The target is the TfoX N-terminal domain-containing protein from Saccharophagus degradans.

Target sequence: MAFDTALVNRLRTHFDGRDDIIEKRMFGGMAFMLGGHMCVGVLNDALVARIGPDQHKESLASMYASPFDYTGKPLNGFVYVAPEGISTDNDLADWVSKCEGFVFTLPPKH

Starting minibinder sequence: MITLKDFLKELQKRAEKNPDADIKAAYVMAMYPIIRKFEKANSIEERIKALDEMIKEEEEYMEESEDKEEQQEVINSLKELKKKLEEELKQ

Computed backbone of the complex, before any changes:
């Protein structure tokens, strides 16, 4: 498995009662779709946070957030949040809120 | 595509050319398992085998999903890049 079931379960609890959230398995990880747009994902034990280009620089100021820069060029609008940065449910909820904020700016898809 | 970094640069180039932000997200999700598998591979042949396994597994999961356009776009790119690795192997 390429995702931590404990982190997925924490996200399921956070989204409990939401009818606009759909789980979608992608390449061995798990994505949480909001209105047809990927909002957050789980890769191994870390959060893939789709915070968007406007929040990108500020999000990287967090000690536990890192860019997707495997190629030497960062993917703008995505950060990888290590387990230490989401250790509390409030920390997780704060990251998810940033991602929801970005996704709400996107044109409706579904 | 001589190195893992060169392979990922081509994937990122394809992701950034696509105006659909959800296709970009699918590319992001695919890069992690590619990195893990390619780091363990000791040859071009093993990288090709890893890509084949990844593609097969994802196509099997997609048969259960109605919303698969993003994953299919990534799979098509992986198949094209796999062909390039096969051509490098023949040289």
């Amino acid at each position: 498995m390429a995702f931590d079931t404990a982190l997925v379960n924490r996200l399921r609890t956070h989204f409990d009662g939401r009818d606009d959230i759909i789980e979608k398995r992608m390449f061995g990880g798990m994505a949480f779709m909001l209105g047809g747009h990927m909002c957050v994902g789980v890769l191994n034990d870390a959060l893939v946070a789709r915070i968007g280009p406007d929040q990108h620089k500020e999000s990287l100021a967090s000690m536990y957030a890192s860019p997707f820069d495997y190629t030497g060029k960062p993917l703008n609008g995505f950060v990888y949040v290590a387990p230490e940065g989401i250790s509390t449910d409030n920390d997780l909820a704060d990251w998810v809120s940033k991602c929801e904020g970005f996704v709400f700016t996107l044109p409706p898809k579904h | 595509m001589i190195t893992l970094k060169d392979f990922l640069k081509e994937l990122q180039k394809r992701a950034e050319k696509n105006p659909d932000a959800d296709i970009k997200a699918a590319y992001v999700m695919a890069m992690y398992p590619i990195i893990r598998k390619f780091e363990k591979a000791n040859s071009i042949e093993e990288r090709i085998k890893a890509l084949d396994e990844m593609i097969k597994e994802e196509e099997e999961y997609m048969e259960e999903s109605e919303d698969k356009e993003e994953q299919q776009e990534v799979i098509n790119s992986l198949k094209e890049l796999k062909k390039k690795l096969e051509e490098e192997l023949k040289q």

All structures and changes in binding described here are computed predictions, and none has been checked by experiment.

## Variant 1

Problem: In the starting binder, the first reference, Q12 hydrogen-bonds to target T71 and the K73 backbone, Y32 touches target L43 and N44, and I35 rests on target Y70. What does Q12D+Y32T+I35V do?

Solution: Predicted binding is greatly reduced. The binder shifts, with D12 hydrogen-bonding to target Y70 and T32 to target Y80 and the D69 backbone. Helix 1 loses contacts with target T71 and K73, which the new bonds apparently cannot offset.

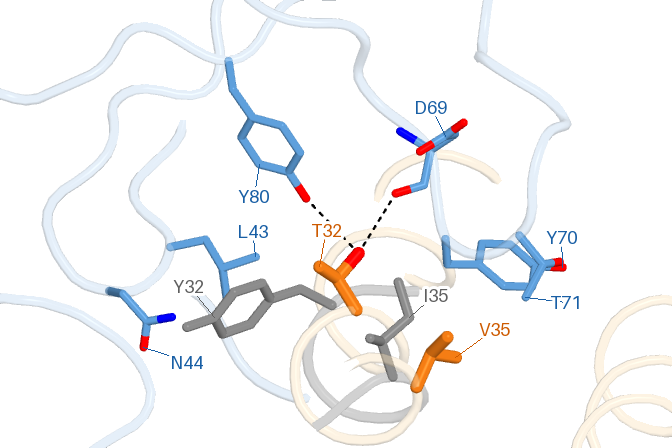
Y32T and I35V near target L43, D69 and Y70, with old side chains gray, new ones orange and target residues blue. These views use one predicted model apiece and draw its polar contacts as dashes; the text counts only contacts that most of the models share.

## Variant 2

Problem: Binder K24 grazes target F78, while binder D67 forms a salt bridge and a backbone hydrogen bond with target K24, which K68 only brushes. How does K24Y+D67V+K68R fare?

Solution: It is expected to hurt. Y24 lies against target F78, but V67 has no lasting contact and R68 sits near target K24. Replacing attraction with repulsion at that lysine is a likely cost.

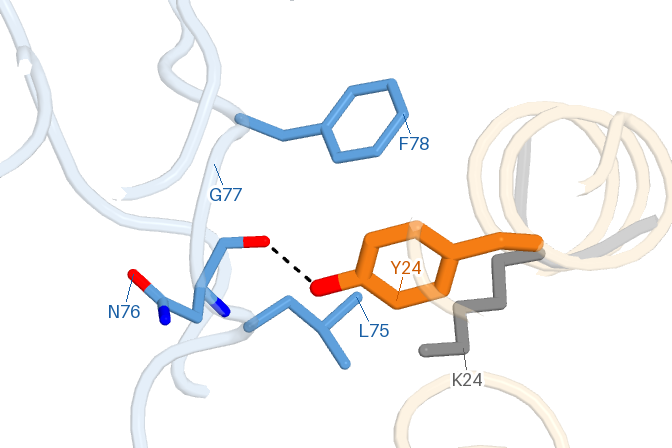
K24Y beside target L75 and F78.

## Variant 3

Problem: Binder A25 nestles against target M38 and F78, Y61 touches and hydrogen-bonds to target R25, and E70 pairs with target K24 and K109. What follows from A25S+Y61W+E70D?

Solution: Predicted binding is essentially unchanged, so the reference stays. S25 and W61 keep their packing, and D70 still reaches target K109. The lost hydrogen bond and salt bridge seem dispensable.

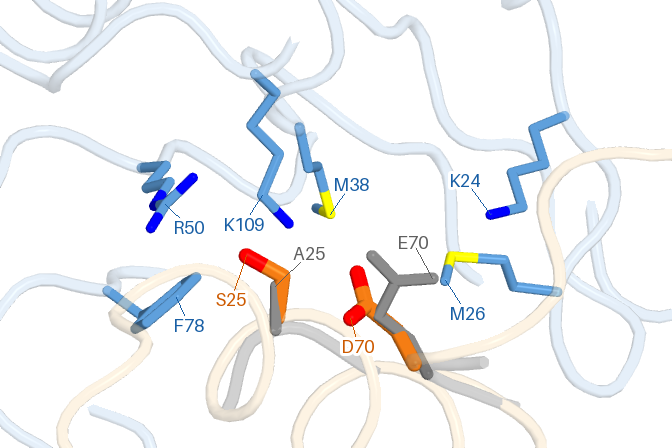
A25S and E70D with target K24, M38, F78 and K109.

## Variant 4

Problem: Binder L8 skims target Y70 and T71, and D67 pairs with target K24. Q71 hydrogen-bonds to target K24 and the R25 backbone and touches M26 and F27. What does L8H+D67W+Q71Y do?

Solution: The modelled interface deteriorates sharply as the binder moves. H8, W67 and Y71 meet target T71, M26 and F27 respectively. These rings probably make a poor exchange for the lost polar bonds to target K24 and R25.

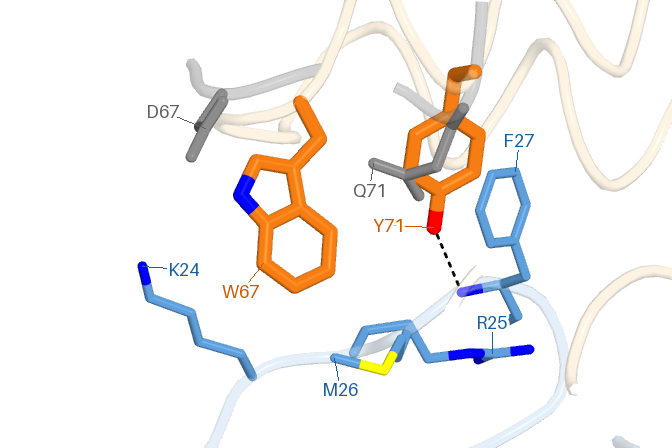
Q71Y and D67W near target K24 to F27, with the old binder laid onto the new pose.

## Variant 5

Problem: Binder M29, in helix 2, sits among target M26, G29, M30, M38 and L43. What is the effect of M29V?

Solution: It is predicted to destabilize the complex severely, and no reliable binding arrangement emerges. Valine is probably too short to fill this hydrophobic pocket, and its branched side chain is also less suited to a helix.

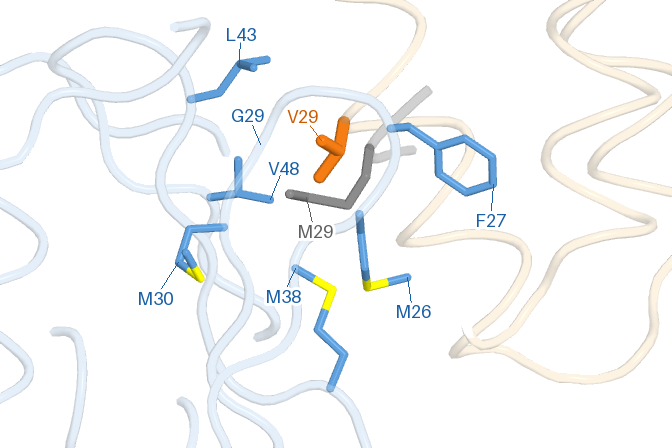
M29V among target M26, M30, M38 and L43.

## Variant 6

Problem: Binder M54, in helix 3, leans on target F27. How does M54A fare?

Solution: Predicted binding is much reduced. A54 makes no steady contact, the binder shifts, and its K5 and K9 leave target T71. Methionine may help enclose target F27 or brace the binder's own helices in a way alanine cannot.

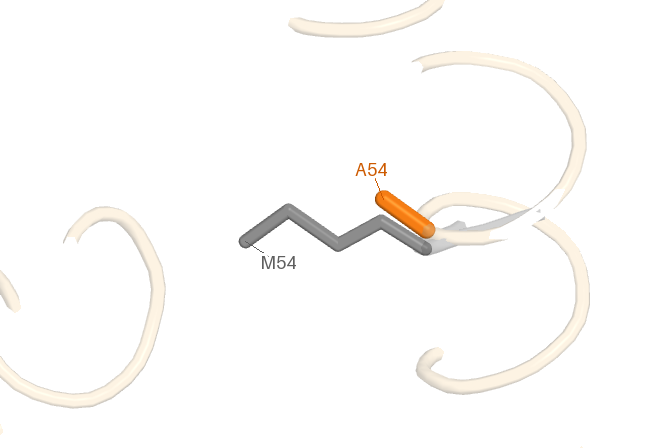
M54A, with the old binder laid onto the new pose and no target residue near enough to draw.

## Variant 7

Problem: Binder L8, in helix 1, makes only glancing contact with target Y70 and T71. What does L8Y do alone?

Solution: It is expected to hurt badly, and the binder cannot be placed with confidence. So faint a contact does not explain this, but leucine may be needed for packing within the binder.

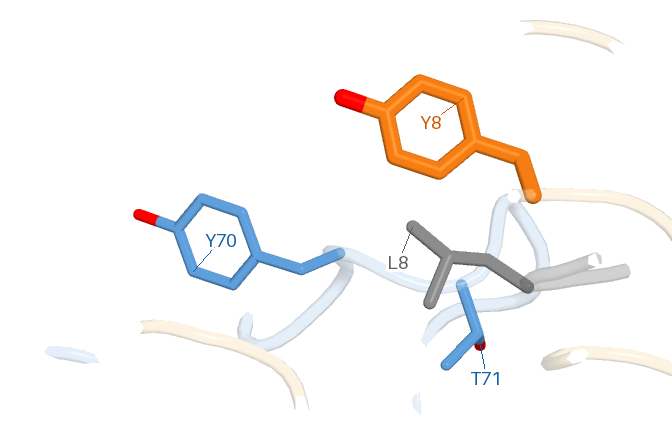
L8Y near target Y70 and T71.

## Variant 8

Problem: Binder D22 forms salt bridges with target R50 and K109 and hydrogen bonds with H37 and the M38 backbone. Binder A30 touches target F27, and I35 touches target Y70. What follows from D22Q+A30Q+I35L?

Solution: Predicted binding is sharply reduced, with no dependable pose. Removing the charge between two basic target residues is a plausible cause, although Q30 could also crowd target F27.

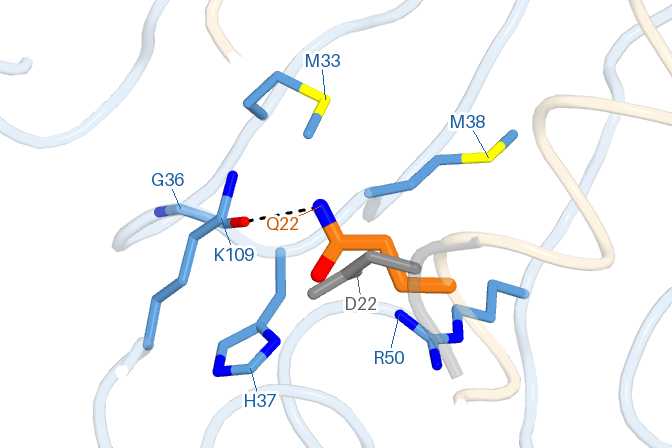
D22Q beside target H37, M38, R50 and K109.

## Variant 9

Problem: Binder V28, in helix 2, contacts target F68 and F78. What is the effect of V28F?

Solution: The modelled interface improves greatly, and this variant becomes the reference. F28 lies against target F68, Y70 and L75, and binder M31 now reaches Y70 too. The larger ring likely fills this aromatic, hydrophobic patch better, outweighing the loss of binder K5 and K9 contacts with target T71.

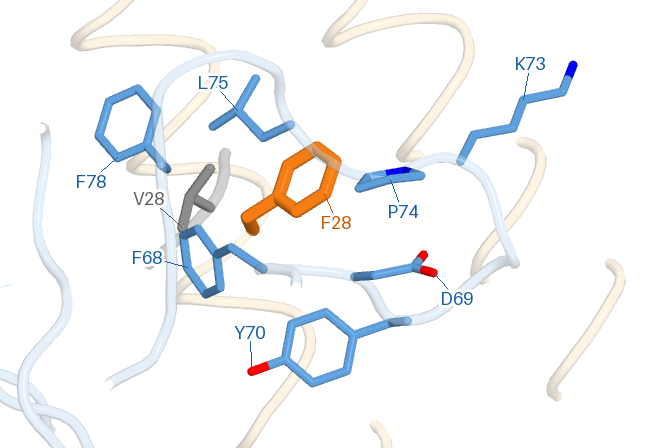
V28F among target F68, Y70, L75 and F78.

## Variant 10

Problem: In the V28F reference, L8 grazes target Y70 and T71, Y32 rests on target L43 and N44, and V74 touches target F27. How does L8V+Y32W+V74A fare?

Solution: It is predicted to destabilize the complex strongly, leaving no trustworthy pose. Tryptophan may be too bulky, or the two smaller residues may leave gaps, but their effects cannot be separated.

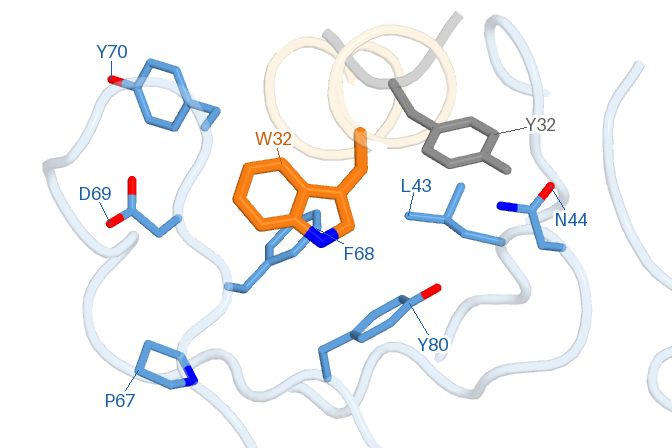
Y32W near target L43, N44 and Y70.

## Variant 11

Problem: Binder Y61, in helix 3, lies along target R25. What does Y61E do?

Solution: Predicted binding stays about level, and the substitution is not kept. E61 forms a salt bridge with target R25. This arginine seems to accept either a ring or an opposite charge, consistent with the tryptophan in variant 3.

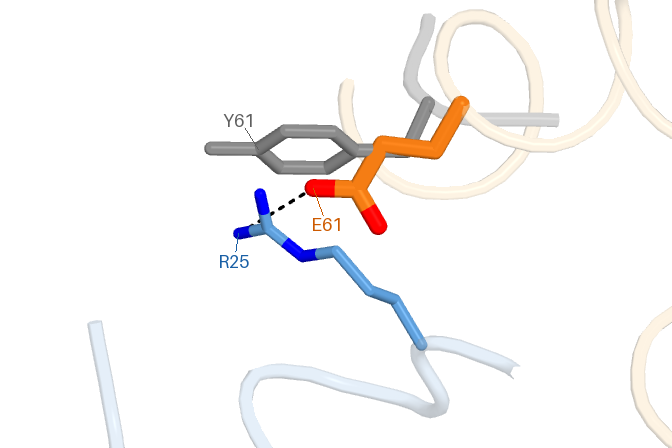
Y61E beside target R25.

## Variant 12

Problem: Binder M29 contacts target M26, G29, M38 and L43, Y32 touches target L43 and N44, and the loop residue S65 has no regular partner. What follows from M29F+Y32N+S65Y?

Solution: Predicted binding is improved, and all three substitutions join V28F in the reference. F29 keeps the pocket contacts and adds target V48 and F68, while N32 still touches target L43. Y65 lies against target K24 and hydrogen-bonds to the R25 backbone, though binder D67 loses its salt bridge. A fuller pocket and the new loop contact may both contribute, but neither is tested alone.

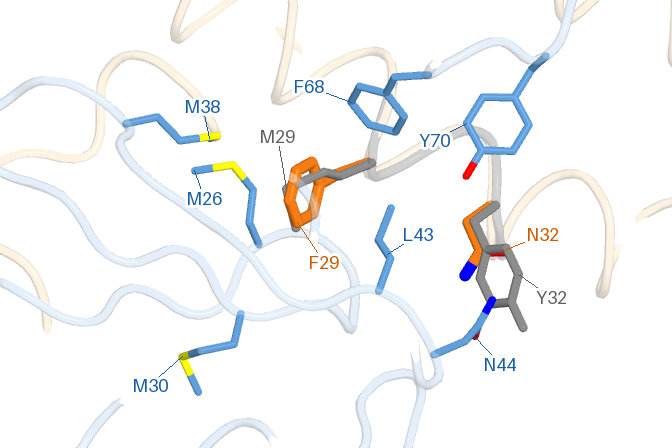
M29F and Y32N with target M26, M38, L43 and F68.

## Variant 13

Problem: Binder A21 brushes target R50 and F78, D22 pairs with target R50 and K109, and M31 rests on target Y70. What does A21V+D22F+M31Q do?

Solution: It is expected to hurt severely, and no credible pose is found. As in variant 8, the aspartate is gone, which suggests that this basic site needs a negative charge. Other substitutions accompany its loss both times, so this remains an inference.

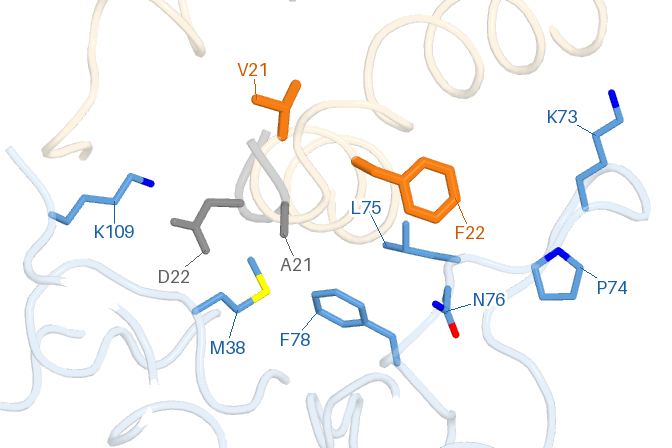
D22F and A21V near target M38, F78 and K109, with the variant laid onto the earlier design's pose.

## Variant 14

Problem: Binder E16, in helix 1, only just reaches target K73. How does E16D fare?

Solution: The modelled interface is neither better nor worse, so the reference stands. D16 forms a salt bridge with target K73, and binder Q12 also touches that lysine. A charge pair at the rim, where water competes, probably adds little.

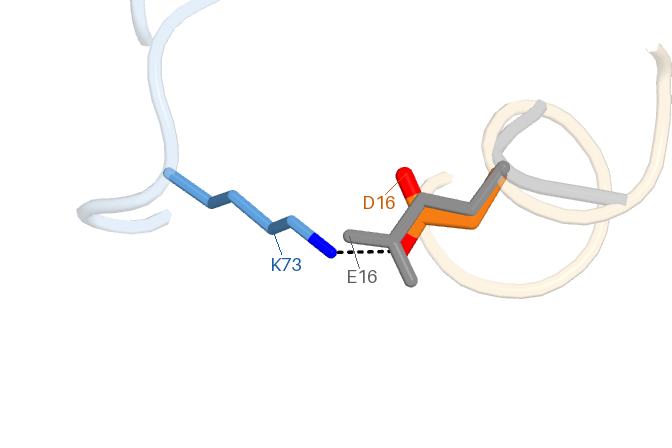
E16D beside target K73.

## Variant 15

Problem: Binder A26 touches target M26, and F28 contacts target F68, Y70 and L75. Y65 rests on target K24 and hydrogen-bonds to the R25 backbone. What is the effect of A26L+F28A+Y65F?

Solution: Predicted binding falls steeply. L26 adds target F27, but A28 no longer reaches target L75 and F65, lacking the hydroxyl, has no steady contact. Losing the ring at 28 is a likely contributor, given variant 9.

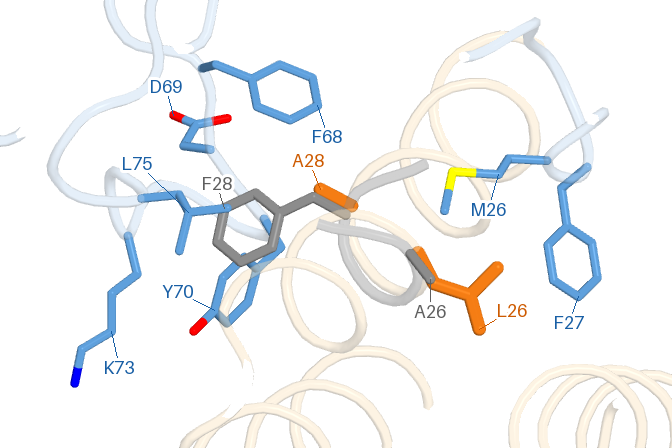
F28A and A26L with target M26, F27, F68, Y70 and L75.

## Variant 16

Problem: Binder L78, in helix 4, is barely in contact with target F27. What does L78R do?

Solution: The modelled interface deteriorates markedly. R78 still only grazes target F27, but binder P33 loses its contact with that ring, and E58 loses target M26 and its hydrogen bond to the F27 backbone. A charge among hydrophobic residues may disturb the helices that cradle F27.

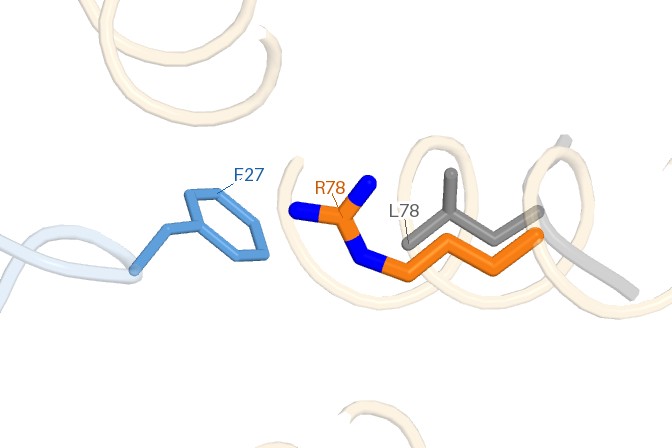
L78R near target F27, with the old binder laid onto the new pose.

## Variant 17

Problem: Binder E86, in helix 4, has no consistent contact with the target. What follows from E86K?

Solution: Predicted binding is effectively unchanged, and the reference is retained. K86 likewise finds no partner, and binder N32 slips off target L43. The charge reversal is probably too far from the interface to matter.

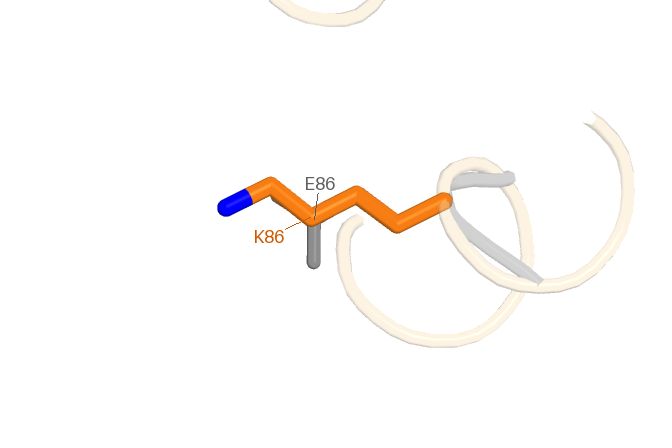
E86K, with no target residue near enough to draw.

## Variant 18

Problem: Binder I35 rests on target Y70, E58 touches target M26 and F27 and hydrogen-bonds to the F27 backbone, and M62 has no steady partner. How does I35K+E58N+M62A fare?

Solution: It is expected neither to help nor to hurt, and is not kept. K35 only skims target Y70, but binder N32 gains a hydrogen bond to it. N58 preserves the packing and backbone bond at target F27, suggesting that these need no negative charge.

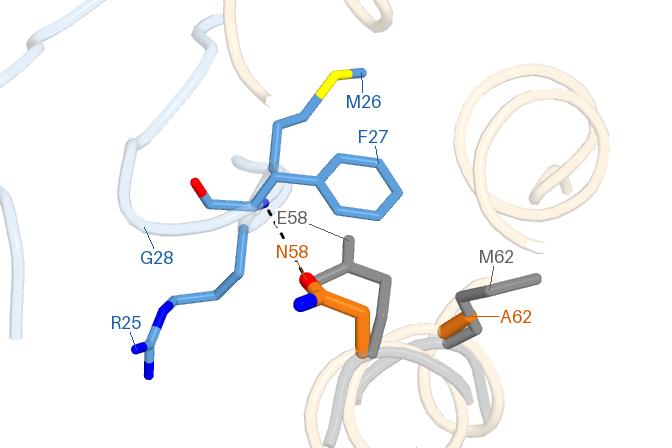
E58N and M62A near target R25, M26 and F27.

## What the predictions favor

The best design is variant 12, carrying V28F+M29F+Y32N+S65Y. Its modelled interface is confident, and its predicted binding is greatly improved over the start.

Final minibinder sequence: MITLKDFLKELQKRAEKNPDADIKAAYFFAMNPIIRKFEKANSIEERIKALDEMIKEEEEYMEEYEDKEEQQEVINSLKELKKKLEEELKQ

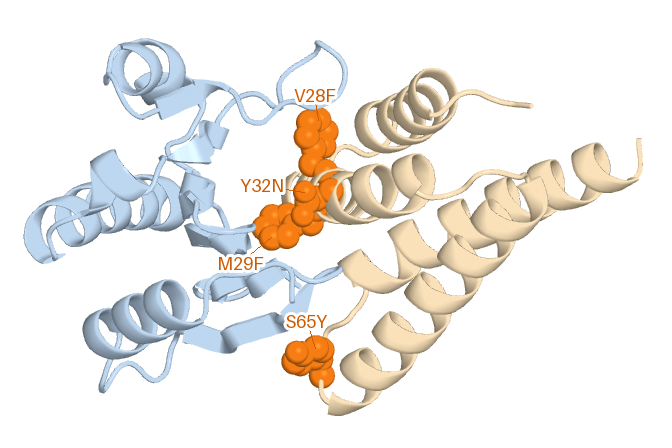
The final complex, with the target pale blue, the binder pale orange and the side chains that differ from the start as orange spheres.

The predictions favor large hydrophobic side chains in the middle of binder helix 2. Phenylalanine at 28, against target F68, Y70 and L75, is the only gain traced to a single substitution. Position 29 takes methionine or phenylalanine in the pocket lined by target M26, M38 and L43. Target F27 appears to want a nonpolar cradle, supplied by binder A30, P33, V74 and I75 and probably supported by M54 and L78.

Around this core, the models favor keeping binder D22 between target R50 and K109, along with hydrogen bonds from binder positions 58, 65 and 71 to the target backbone at R25 and F27. Binder positions 16, 61 and 86 tolerate the changes tried, and extra salt bridges at the rim bring no predicted gain. The changes to avoid are shrinking binder residues 28, 29 or 54, putting tyrosine at 8 or arginine at 78, and, less certainly, removing the negative charge at 22.